# Nanobody substitutions against a DUF6894 domain-containing protein

The target is a DUF6894 domain-containing protein from Alphaproteobacteria, possibly one domain of it.

Target sequence: MDRFYFDINDGERLTRDEVGNLCQSRKAMRDAAIKVLPDIARDELPDGDRRDFTVKVRDEGGHYLFQATLSLAAEWLDHQDE

Starting nanobody (VHH), numbered sequentially along the chain: QVQLQESGGGLVQPGGSLTLSCAASGYTGDPFFSGWFRQAPGKENEGVAAINTDDGDTTYADSVKGRFTISRDNAKDTVYLRMNSLKPEDTAIYYCASGYFDRSRGTLIQYWGQGTQVTVSS

Predicted starting complex, target first:
């Protein structure tokens, strides 16, 4: 098992992970990074018509290994503003 | 406030079996990670077994492969460690750990139980 650090960007703030989490495999690390994105979106939406939620994962040496992004793009189709 | 409580530890003879349980409460959803760790006297924590809660894939330390089995009961939020063919070197405090997204901090946090003693001796 290895320790990975999950830096989270919610479109307004970057939260750098200073504690880290133990993961049993690269697949488990990938799955954790992706799974957290819906949780962030649930807390932040419906605020904003364009939102990007990103998780970047790095090892203990500081090397980034994985990144996942969940994006929202919303628009009115009848040309009446917000 | 996730709380994890281990149970099932005790004294057992070499070659014996035990099953440890870890019940979670105070939850915010399913964990991203569930696993068992152990600390023998004078040694660092070592990972023993882990389960991916999404697909059920398991990982074991080489020292326990073929002897230990991790499983999870999703309906009860409980993780098990079945330990067979126990050896004196398996003597340790066993901890469960589960990883959750902490909304207030905006980060992934691993929570730990208080531990349960397993002693293997004649």
């Amino acid at each position: 098992m290895d320790r990975f650090y999950f830096d989270i960007n919610d479109g307004e703030r970057l939260t750098r992970d200073e504690v880290g989490n133990l993961c049993q495999s690269r697949k488990a690390m990938r799955d954790a990074a992706i799974k957290v994105l819906p949780d962030i979106a649930r807390d932040e939406l419906p605020d904003g018509d364009r939102r990007d939620f990103t998780v970047k994962v790095r090892d203990e040496g500081g090397h980034y290994l994985f990144q996942a992004t969940l994006s929202l793009a919303a628009e009115w189709l009848d040309h009446q503003d917000e | 406030q996730v709380q994890l409580q281990e149970s099932g530890g005790g004294l057992v003879q070499p070659g014996g079996s035990l099953t440890l349980s870890c019940a979670a409460s105070g939850y915010t959803g399913d964990p991203f990670f569930s696993g068992w760790f152990r600390q023998a006297p004078g040694k660092e924590n070592e990972g023993v077994a882990a389960i991916n809660t999404d697909d059920g894939d398991t990982t074991y330390a080489d020292s326990v492969k073929g002897r230990f089995t991790i499983s999870r009961d999703n309906a009860k939020d409980t993780v098990y460690l079945r330990m067979n063919s126990l050896k004196p070197e398996d003597t340790a405090i066993y901890y469960c750990a589960s990883g959750y997204f902490d909304r207030s901090r905006g980060t992934l946090i691993q929570y730990w139980g208080q531990g349960t003693q397993v002693t293997v001796s004649s």

Every structure and binding outcome described here was predicted by computation, not measured.

## The CDR2 edge and CDR3 positions 107 and 108

According to the prediction, the Asp57→Glu variant bound no differently from the starting design. In CDR2, Asp57 only grazed the target's Gln24 and Lys27. The longer glutamate also brushed Ser25 but formed no salt bridge, while the binder's Phe33 lost its packing on Gln24. The starting sequence remained the working design.

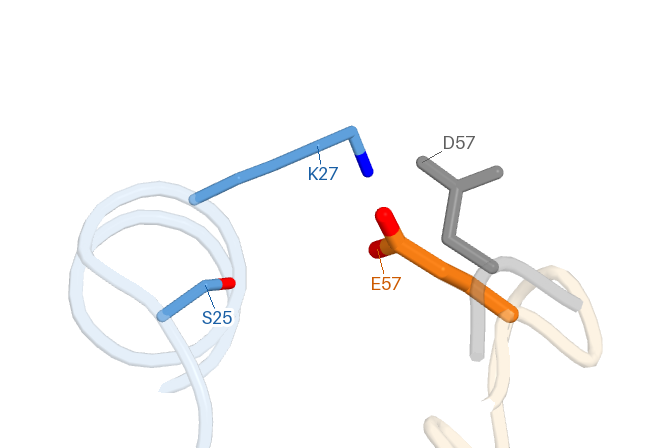
Asp57→Glu beside target Ser25 and Lys27, with the old side chain in gray, the new one in orange and target residues in blue. Only one of the repeated predictions is pictured each time, with dashes for its possible hydrogen bonds; only those that persist from model to model count as bonds in the text.

The thing to know about Leu108→Val is that it weakened the predicted interaction. This CDR3 leucine packed on the target's strand residue Phe6 and helix residue Val36, and its backbone hydrogen-bonded to Asn21. The valine variant could not be placed reliably on the target. Valine is shorter and branches next to the backbone, so it may have been unable to reach both hydrophobic partners. Leucine stayed.

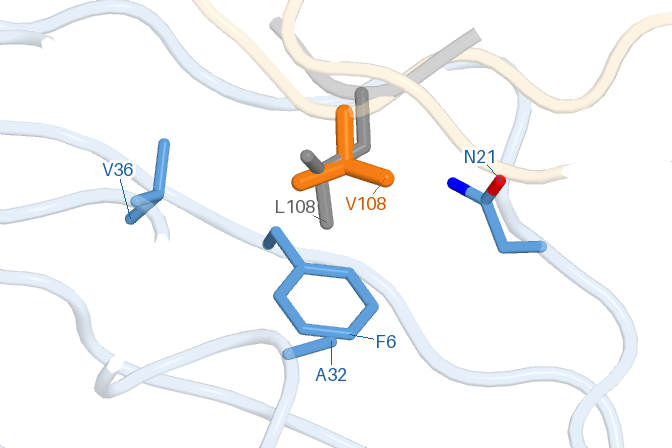
Leu108→Val with target Phe6, Asn21, Ala32 and Val36.

The Thr107→Val variant, built from the working design, was predicted to be neither stronger nor weaker. Swapping a hydroxyl for a methyl kept the shape of this CDR3 side chain, and both versions just skimmed the target's Ile8 and Thr15. A salt bridge appeared between binder Asp57 and target Lys27, but the substitution was not kept.

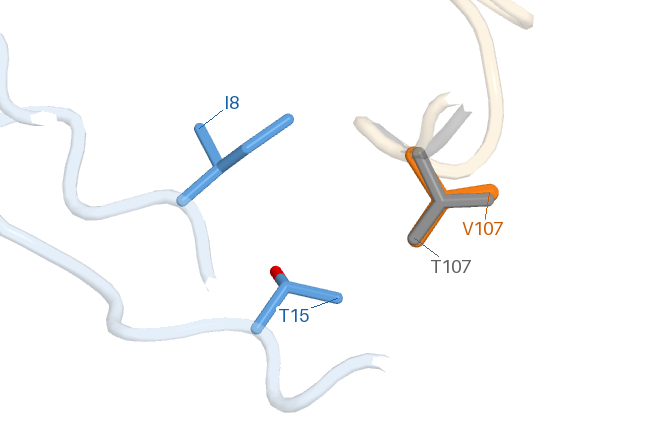
Thr107→Val near target Ile8 and Thr15.

Introducing Thr53→Ile in CDR2 left the predicted binding steady. Threonine had made marginal contact with the target's Lys35, and isoleucine found no consistent partner. The hydrogen bond from binder Asn52 to target Asp31 also disappeared, at no apparent cost. Thr53 was retained.

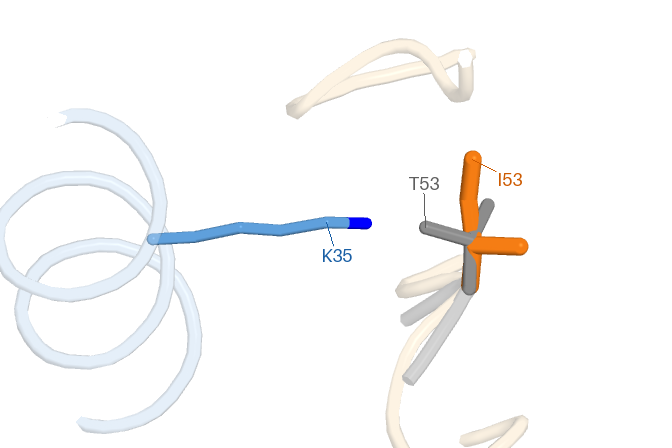
Thr53→Ile near target Lys35.

With Leu108→Trp, predicted binding was diminished. As with valine, no dependable model of the complex emerged, so there were no new contacts to compare with leucine's. The space by the target's Phe6 and Val36 was plausibly too small for a rigid indole ring, and the variant was dropped.

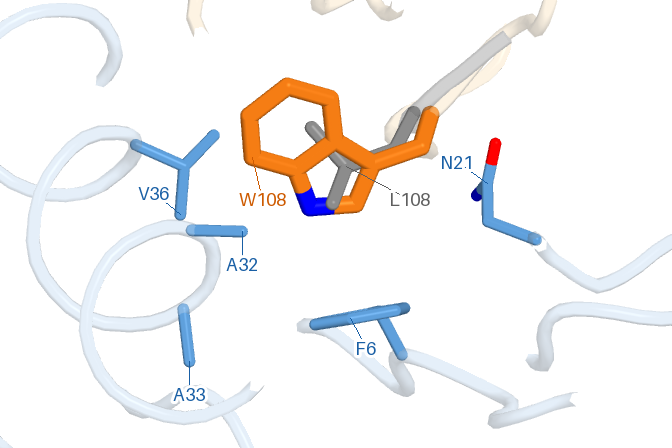
Leu108→Trp with target Phe6, Asn21, Ala32, Ala33 and Val36.

The outcome of Leu108→Met was no real change in predicted binding. Methionine preserved the packing on the target's Phe6 and Val36 and the backbone bond to Asn21, and it also reached Ala32. Elsewhere, binder Thr59 came off target Gln24. Together, the three replacements suggested that position 108 suited a medium-sized hydrophobic side chain with no branch beside the backbone. The working design kept leucine.

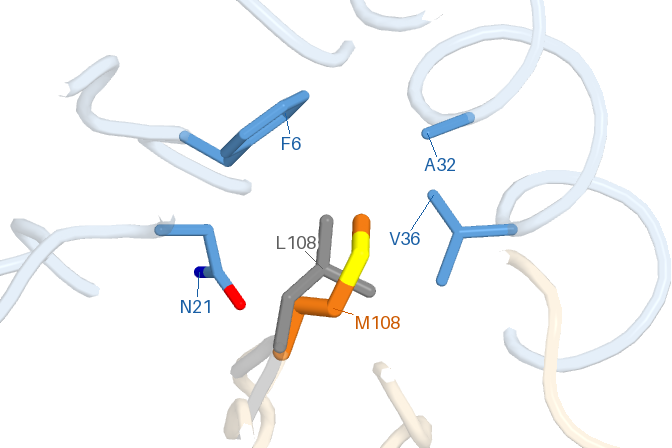
Leu108→Met with target Phe6, Asn21, Ala32 and Val36.

The Asp55→Glu variant was predicted to bind about as well as the working design. This CDR2 aspartate formed a salt bridge with the target's Lys27 while lying close to the like-charged Asp31. Glutamate held neither contact, but the binder's Asp57 took over both, which may explain the even result. Binder Phe101 also gained packing on Ile8, and Phe33 left Gln24. The substitution was not carried forward.

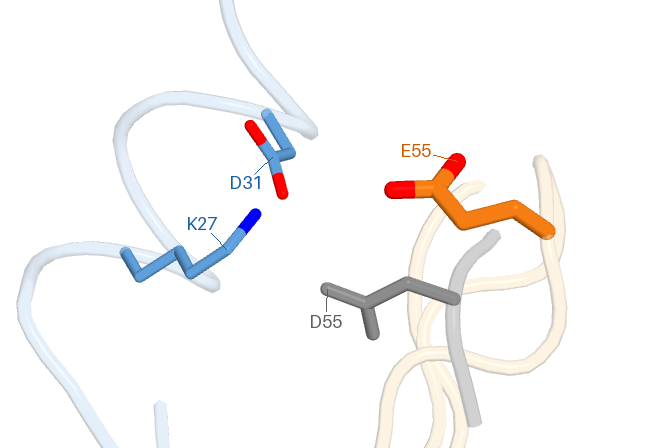
Asp55→Glu with target Lys27 and Asp31.

## CDR3 from 105 to 109, and Asp55 in CDR2

What stood out about Thr107→Ala was that it strengthened the predicted interaction. The contacts did not explain why: alanine grazed the target's Ile8 and Thr15 just as threonine had, and binder Phe33 lost its packing on Gln24. Since valine had been neutral, removing the branch beside the backbone may have let the loop settle more easily. Ala107 entered the working design.

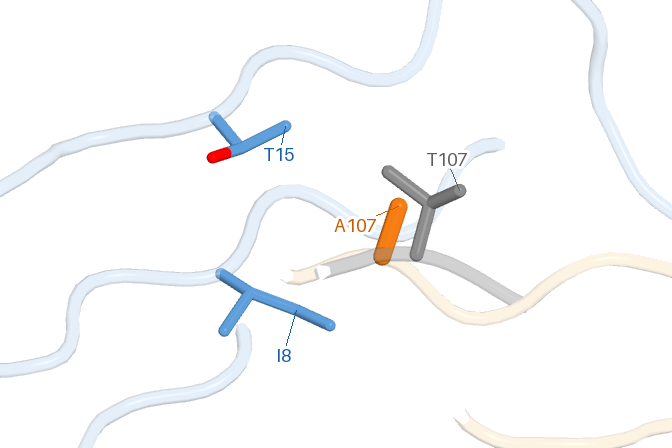
Thr107→Ala near target Ile8 and Thr15.

The Arg105→Ile variant, made from this new working design, was the weaker binder in the prediction. Arginine had only light contact with the target's Arg13 and Thr15, and isoleucine kept just the touch on Thr15. So small a difference hardly accounted for the loss, though a branched hydrophobic residue may have suited this part of CDR3 less than a flexible polar one. Arg105 stayed.

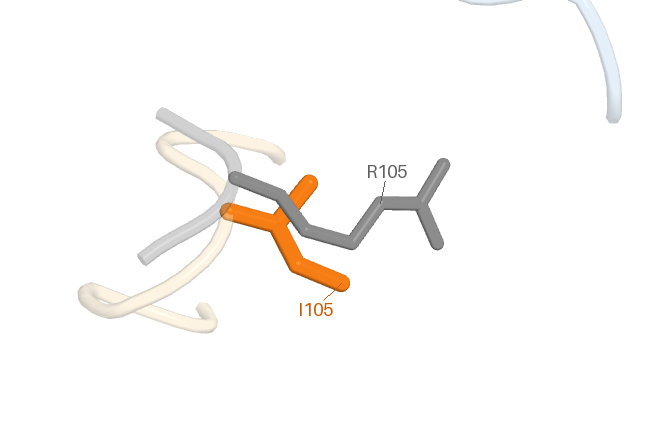
Arg105→Ile, with no target residue near enough to be drawn.

Introducing Gly106→Leu gave much tighter predicted binding. Glycine, with no side chain, had scarcely met the target's Ile8 and Thr15. Leucine packed on Ile8, Asp10, Arg13, Thr15 and Ile40, and its backbone hydrogen-bonded to Thr15. The binder's Arg103 also gained a salt bridge with Asp10 and packing on Ile40, although it came close to the like-charged Arg13.

Leucine apparently filled a vacant site between the target's strand, loop and helix, lined by two isoleucines and the carbon portions of polar side chains. Anchoring CDR3 there may also have positioned Arg103. Leu106 joined Ala107 in the working design.

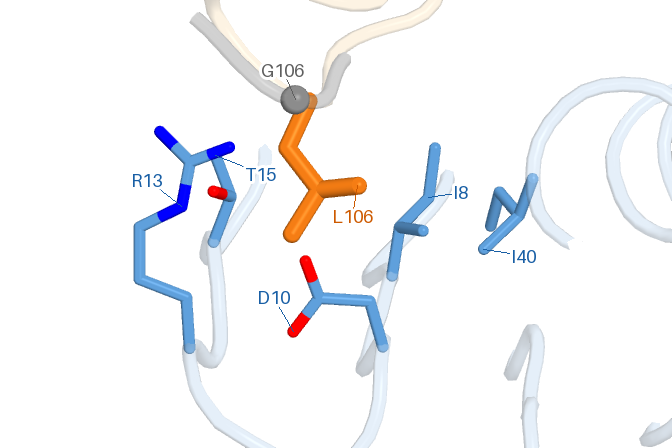
Gly106→Leu among target Ile8, Asp10, Arg13, Thr15 and Ile40.

With Ile109→Pro, predicted binding was sharply diminished, and the variant had no trustworthy placement on the target. Ile109 itself hardly touched the target's Asn21, but its neighbours Leu108 and Gln110 both made backbone hydrogen bonds to that residue. Proline restricts backbone angles and lacks an amide hydrogen, so it probably distorted this stretch of CDR3. Isoleucine was retained.

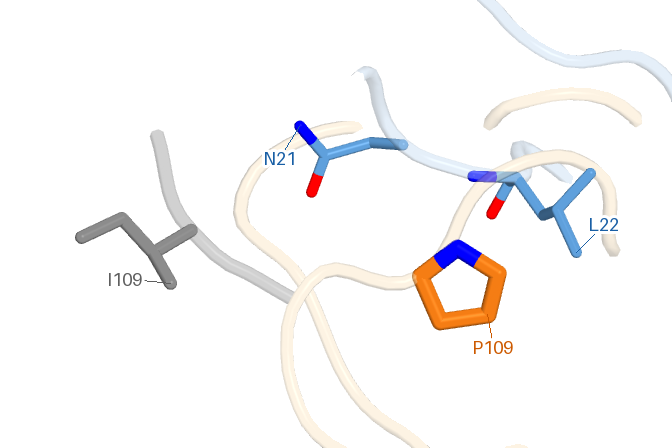
Ile109→Pro, laid onto the earlier design's pose, with target Asn21 and Leu22.

The outcome of Asp55→Asn was essentially unchanged predicted binding. The neutral amide had no steady target contact, giving up both the attraction to Lys27 and the repulsion from Asp31, which may have offset each other. Among other shifts, the backbone bonding to target Gln24 passed from binder Ile51 to framework residues Trp36 and Ala49. For a second time the Asp55 salt bridge looked dispensable, but the working design stayed as it was.

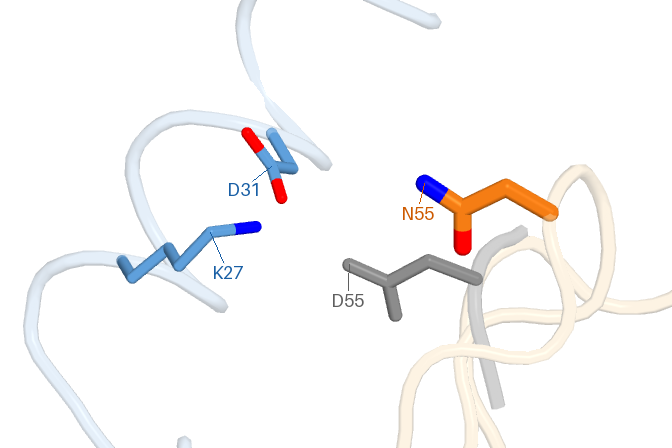
Asp55→Asn with target Lys27 and Asp31.

## The target's helix face and adjoining strands

According to the prediction, the Leu106→Tyr variant bound far worse than the working design. Tyrosine still packed on the target's Asp10 and Ile40 and added a hydrogen bond to Glu44. However, it lost the packing on Ile8, Arg13 and Thr15 and the backbone bond to Thr15. In CDR1, binder Phe32 also left the helix residues Lys35 and Val36. The ring seemed too long to sit where leucine had, and one new polar contact did not compensate. Leu106 stayed.

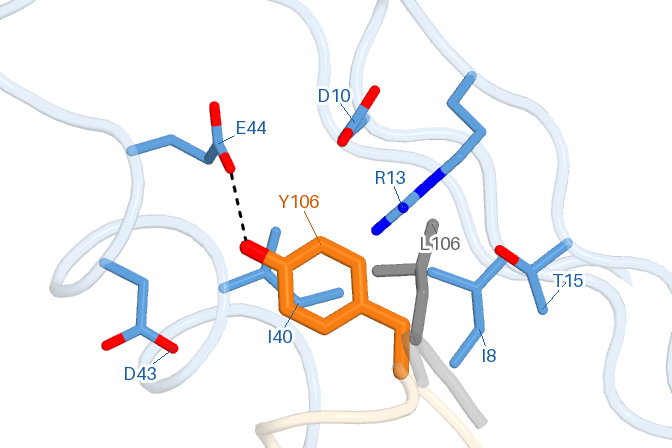
Leu106→Tyr with target Ile8, Asp10, Arg13, Thr15, Ile40, Asp43 and Glu44.

The point to note about Phe101→Leu is that it weakened the predicted interaction. The CDR3 phenylalanine covered the target's Ile8, Val36, Asp39 and Ile40, whereas leucine packed on Asp39 alone. Binder Arg103 also moved, trading its salt bridge with Asp10 for one with Asp39 and leaving Ile40. Being hydrophobic was apparently not enough here, since the smaller side chain missed all three nonpolar partners. Phenylalanine was kept.

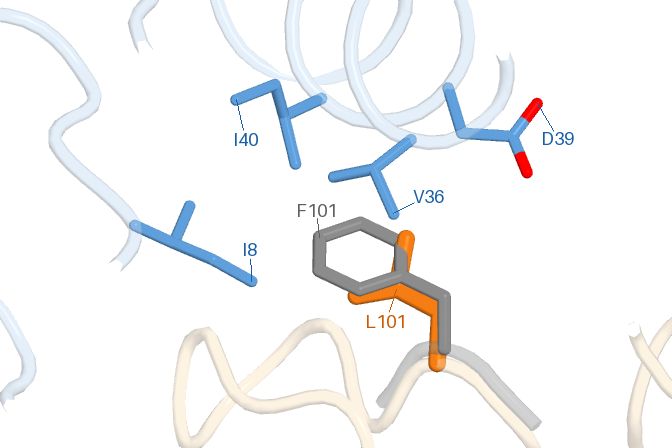
Phe101→Leu with target Ile8, Val36, Asp39 and Ile40.

The Asp54→Trp variant, built from the working design, came out neither stronger nor weaker in the prediction. In CDR2, aspartate packed on the target's Lys35 and formed a salt bridge with it. Tryptophan replaced that charge pair with broader packing on Asp31, Ala32 and Lys35. The two ways of meeting the helix seemed roughly equivalent, and Asp54 remained.

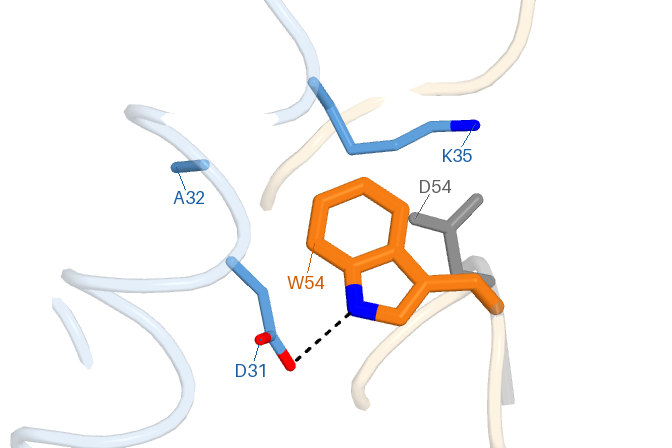
Asp54→Trp with target Asp31, Ala32 and Lys35.

Introducing Leu106→Ile gave much looser predicted binding. Isoleucine packed only on the target's Ile8 and Asp10, losing Arg13, Thr15, Ile40 and the backbone bond to Thr15. The salt bridge from binder Arg103 to Asp10 went too, as did the backbone bond from binder Ile51 to Gln24. Because the two residues are isomers, the result pointed to shape: a branch next to the backbone probably kept the side chain from seating fully. The variant was set aside.

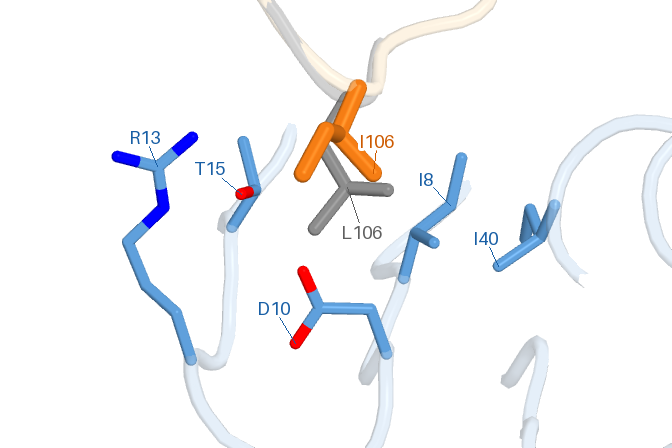
Leu106→Ile with target Ile8, Asp10, Arg13, Thr15 and Ile40.

With Phe101→Arg, predicted binding was greatly diminished. Arginine formed salt bridges with the target's Asp39 and Asp43 and still packed on Asp39 and Ile40, but it lost Ile8 and Val36. The nanobody also shifted on the target, with its Phe32 leaving Ala32 and picking up Asp39. Both replacements at 101 had given up Ile8 and Val36, suggesting that covering this hydrophobic patch mattered more than pairing with the nearby acids. Phe101 stayed.

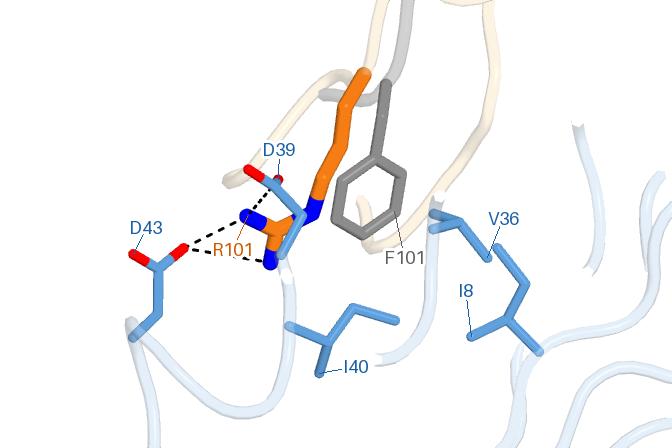
Phe101→Arg with target Ile8, Val36, Asp39, Ile40 and Asp43.

The outcome of Gly99→Ile was a gain in predicted binding. Near the start of CDR3, glycine had only brushed the target's Asn21, and isoleucine packed against it. Binder Phe33 moved from Asn21 and Cys23 onto the helix residues Ala28 and Asp31, while the backbone bond to Gln24 passed from binder Ile51 to Trp36. The added side chain may have filled a gap and nudged Phe33 toward the helix. Ile99 was carried into the working design.

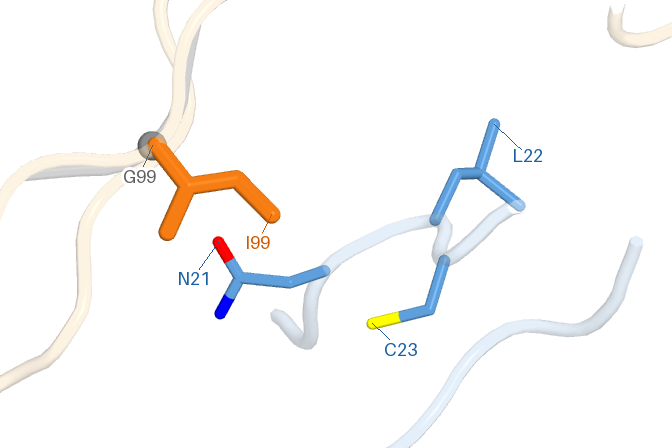
Gly99→Ile beside target Asn21, Leu22 and Cys23.

According to the prediction, the Leu106→Thr variant bound worse than this updated working design. Threonine retained only the packing on the target's Ile8 and lost the backbone bond to Thr15. Binder Phe101 came off Ile8, and Arg103 again lost its salt bridge with Asp10. Short, polar and branched beside the backbone, threonine presumably left much of the site empty. Leucine was kept.

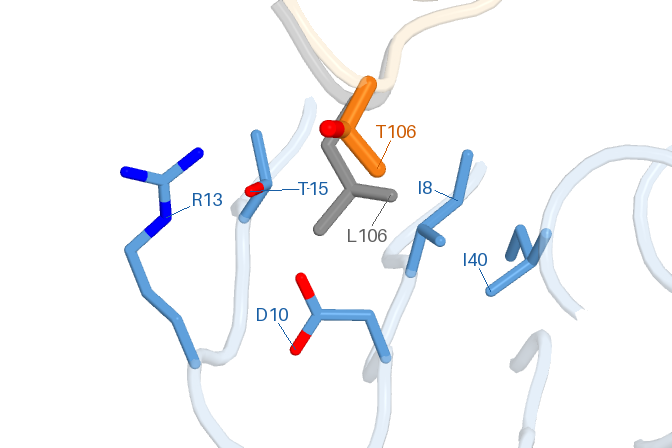
Leu106→Thr with target Ile8, Asp10, Arg13, Thr15 and Ile40.

## What this target wants from a binder

The best design overall carried Gly99→Ile, Gly106→Leu and Thr107→Ala, all in CDR3. It had a confidently modelled interface and was predicted to bind far better than the starting nanobody.

Final sequence: QVQLQESGGGLVQPGGSLTLSCAASGYTGDPFFSGWFRQAPGKENEGVAAINTDDGDTTYADSVKGRFTISRDNAKDTVYLRMNSLKPEDTAIYYCASIYFDRSRLALIQYWGQGTQVTVSS

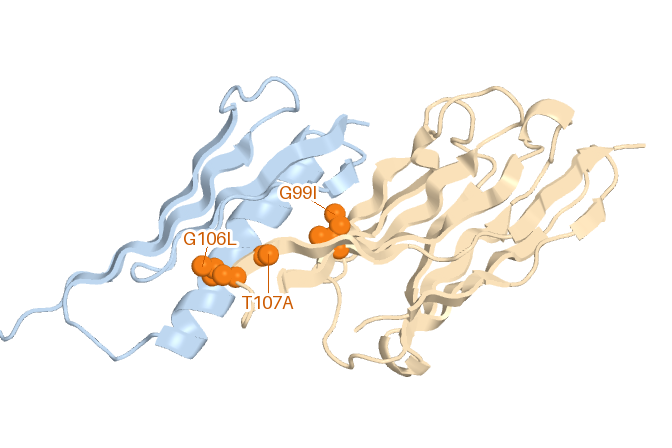
The final complex, with the target in pale blue, the binder in pale orange and the side chains that differ from the start as orange spheres.

The predictions favored a CDR3 that covered the target's hydrophobic surface at Phe6, Ile8, Val36 and Ile40 with well-fitting side chains. That meant a phenylalanine ring at binder position 101, leucine at 106, and leucine or methionine at 108. They also favored isoleucine over glycine at 99, against target Asn21, along with a small alanine at 107 and arginine over isoleucine at 105.

Backbone hydrogen bonds held this loop to the target's Arg13, Thr15 and Asn21 in the final model. Binder Arg103 paired with the acidic Asp10, Asp43 and Glu44, Phe32 and Phe33 lay on the helix, and Phe37, Gln110 and Trp112 packed on Leu22. These binder residues were never substituted, so their importance was inferred from contacts alone. CDR2 was tolerant, with no predicted gain or loss from the substitutions at 53, 54, 55 and 57.

The predictions argued against side chains that branch beside the backbone or carry large rings at 106 and 108, against proline at 109, and against giving up the hydrophobic coverage at 101, even in exchange for salt bridges.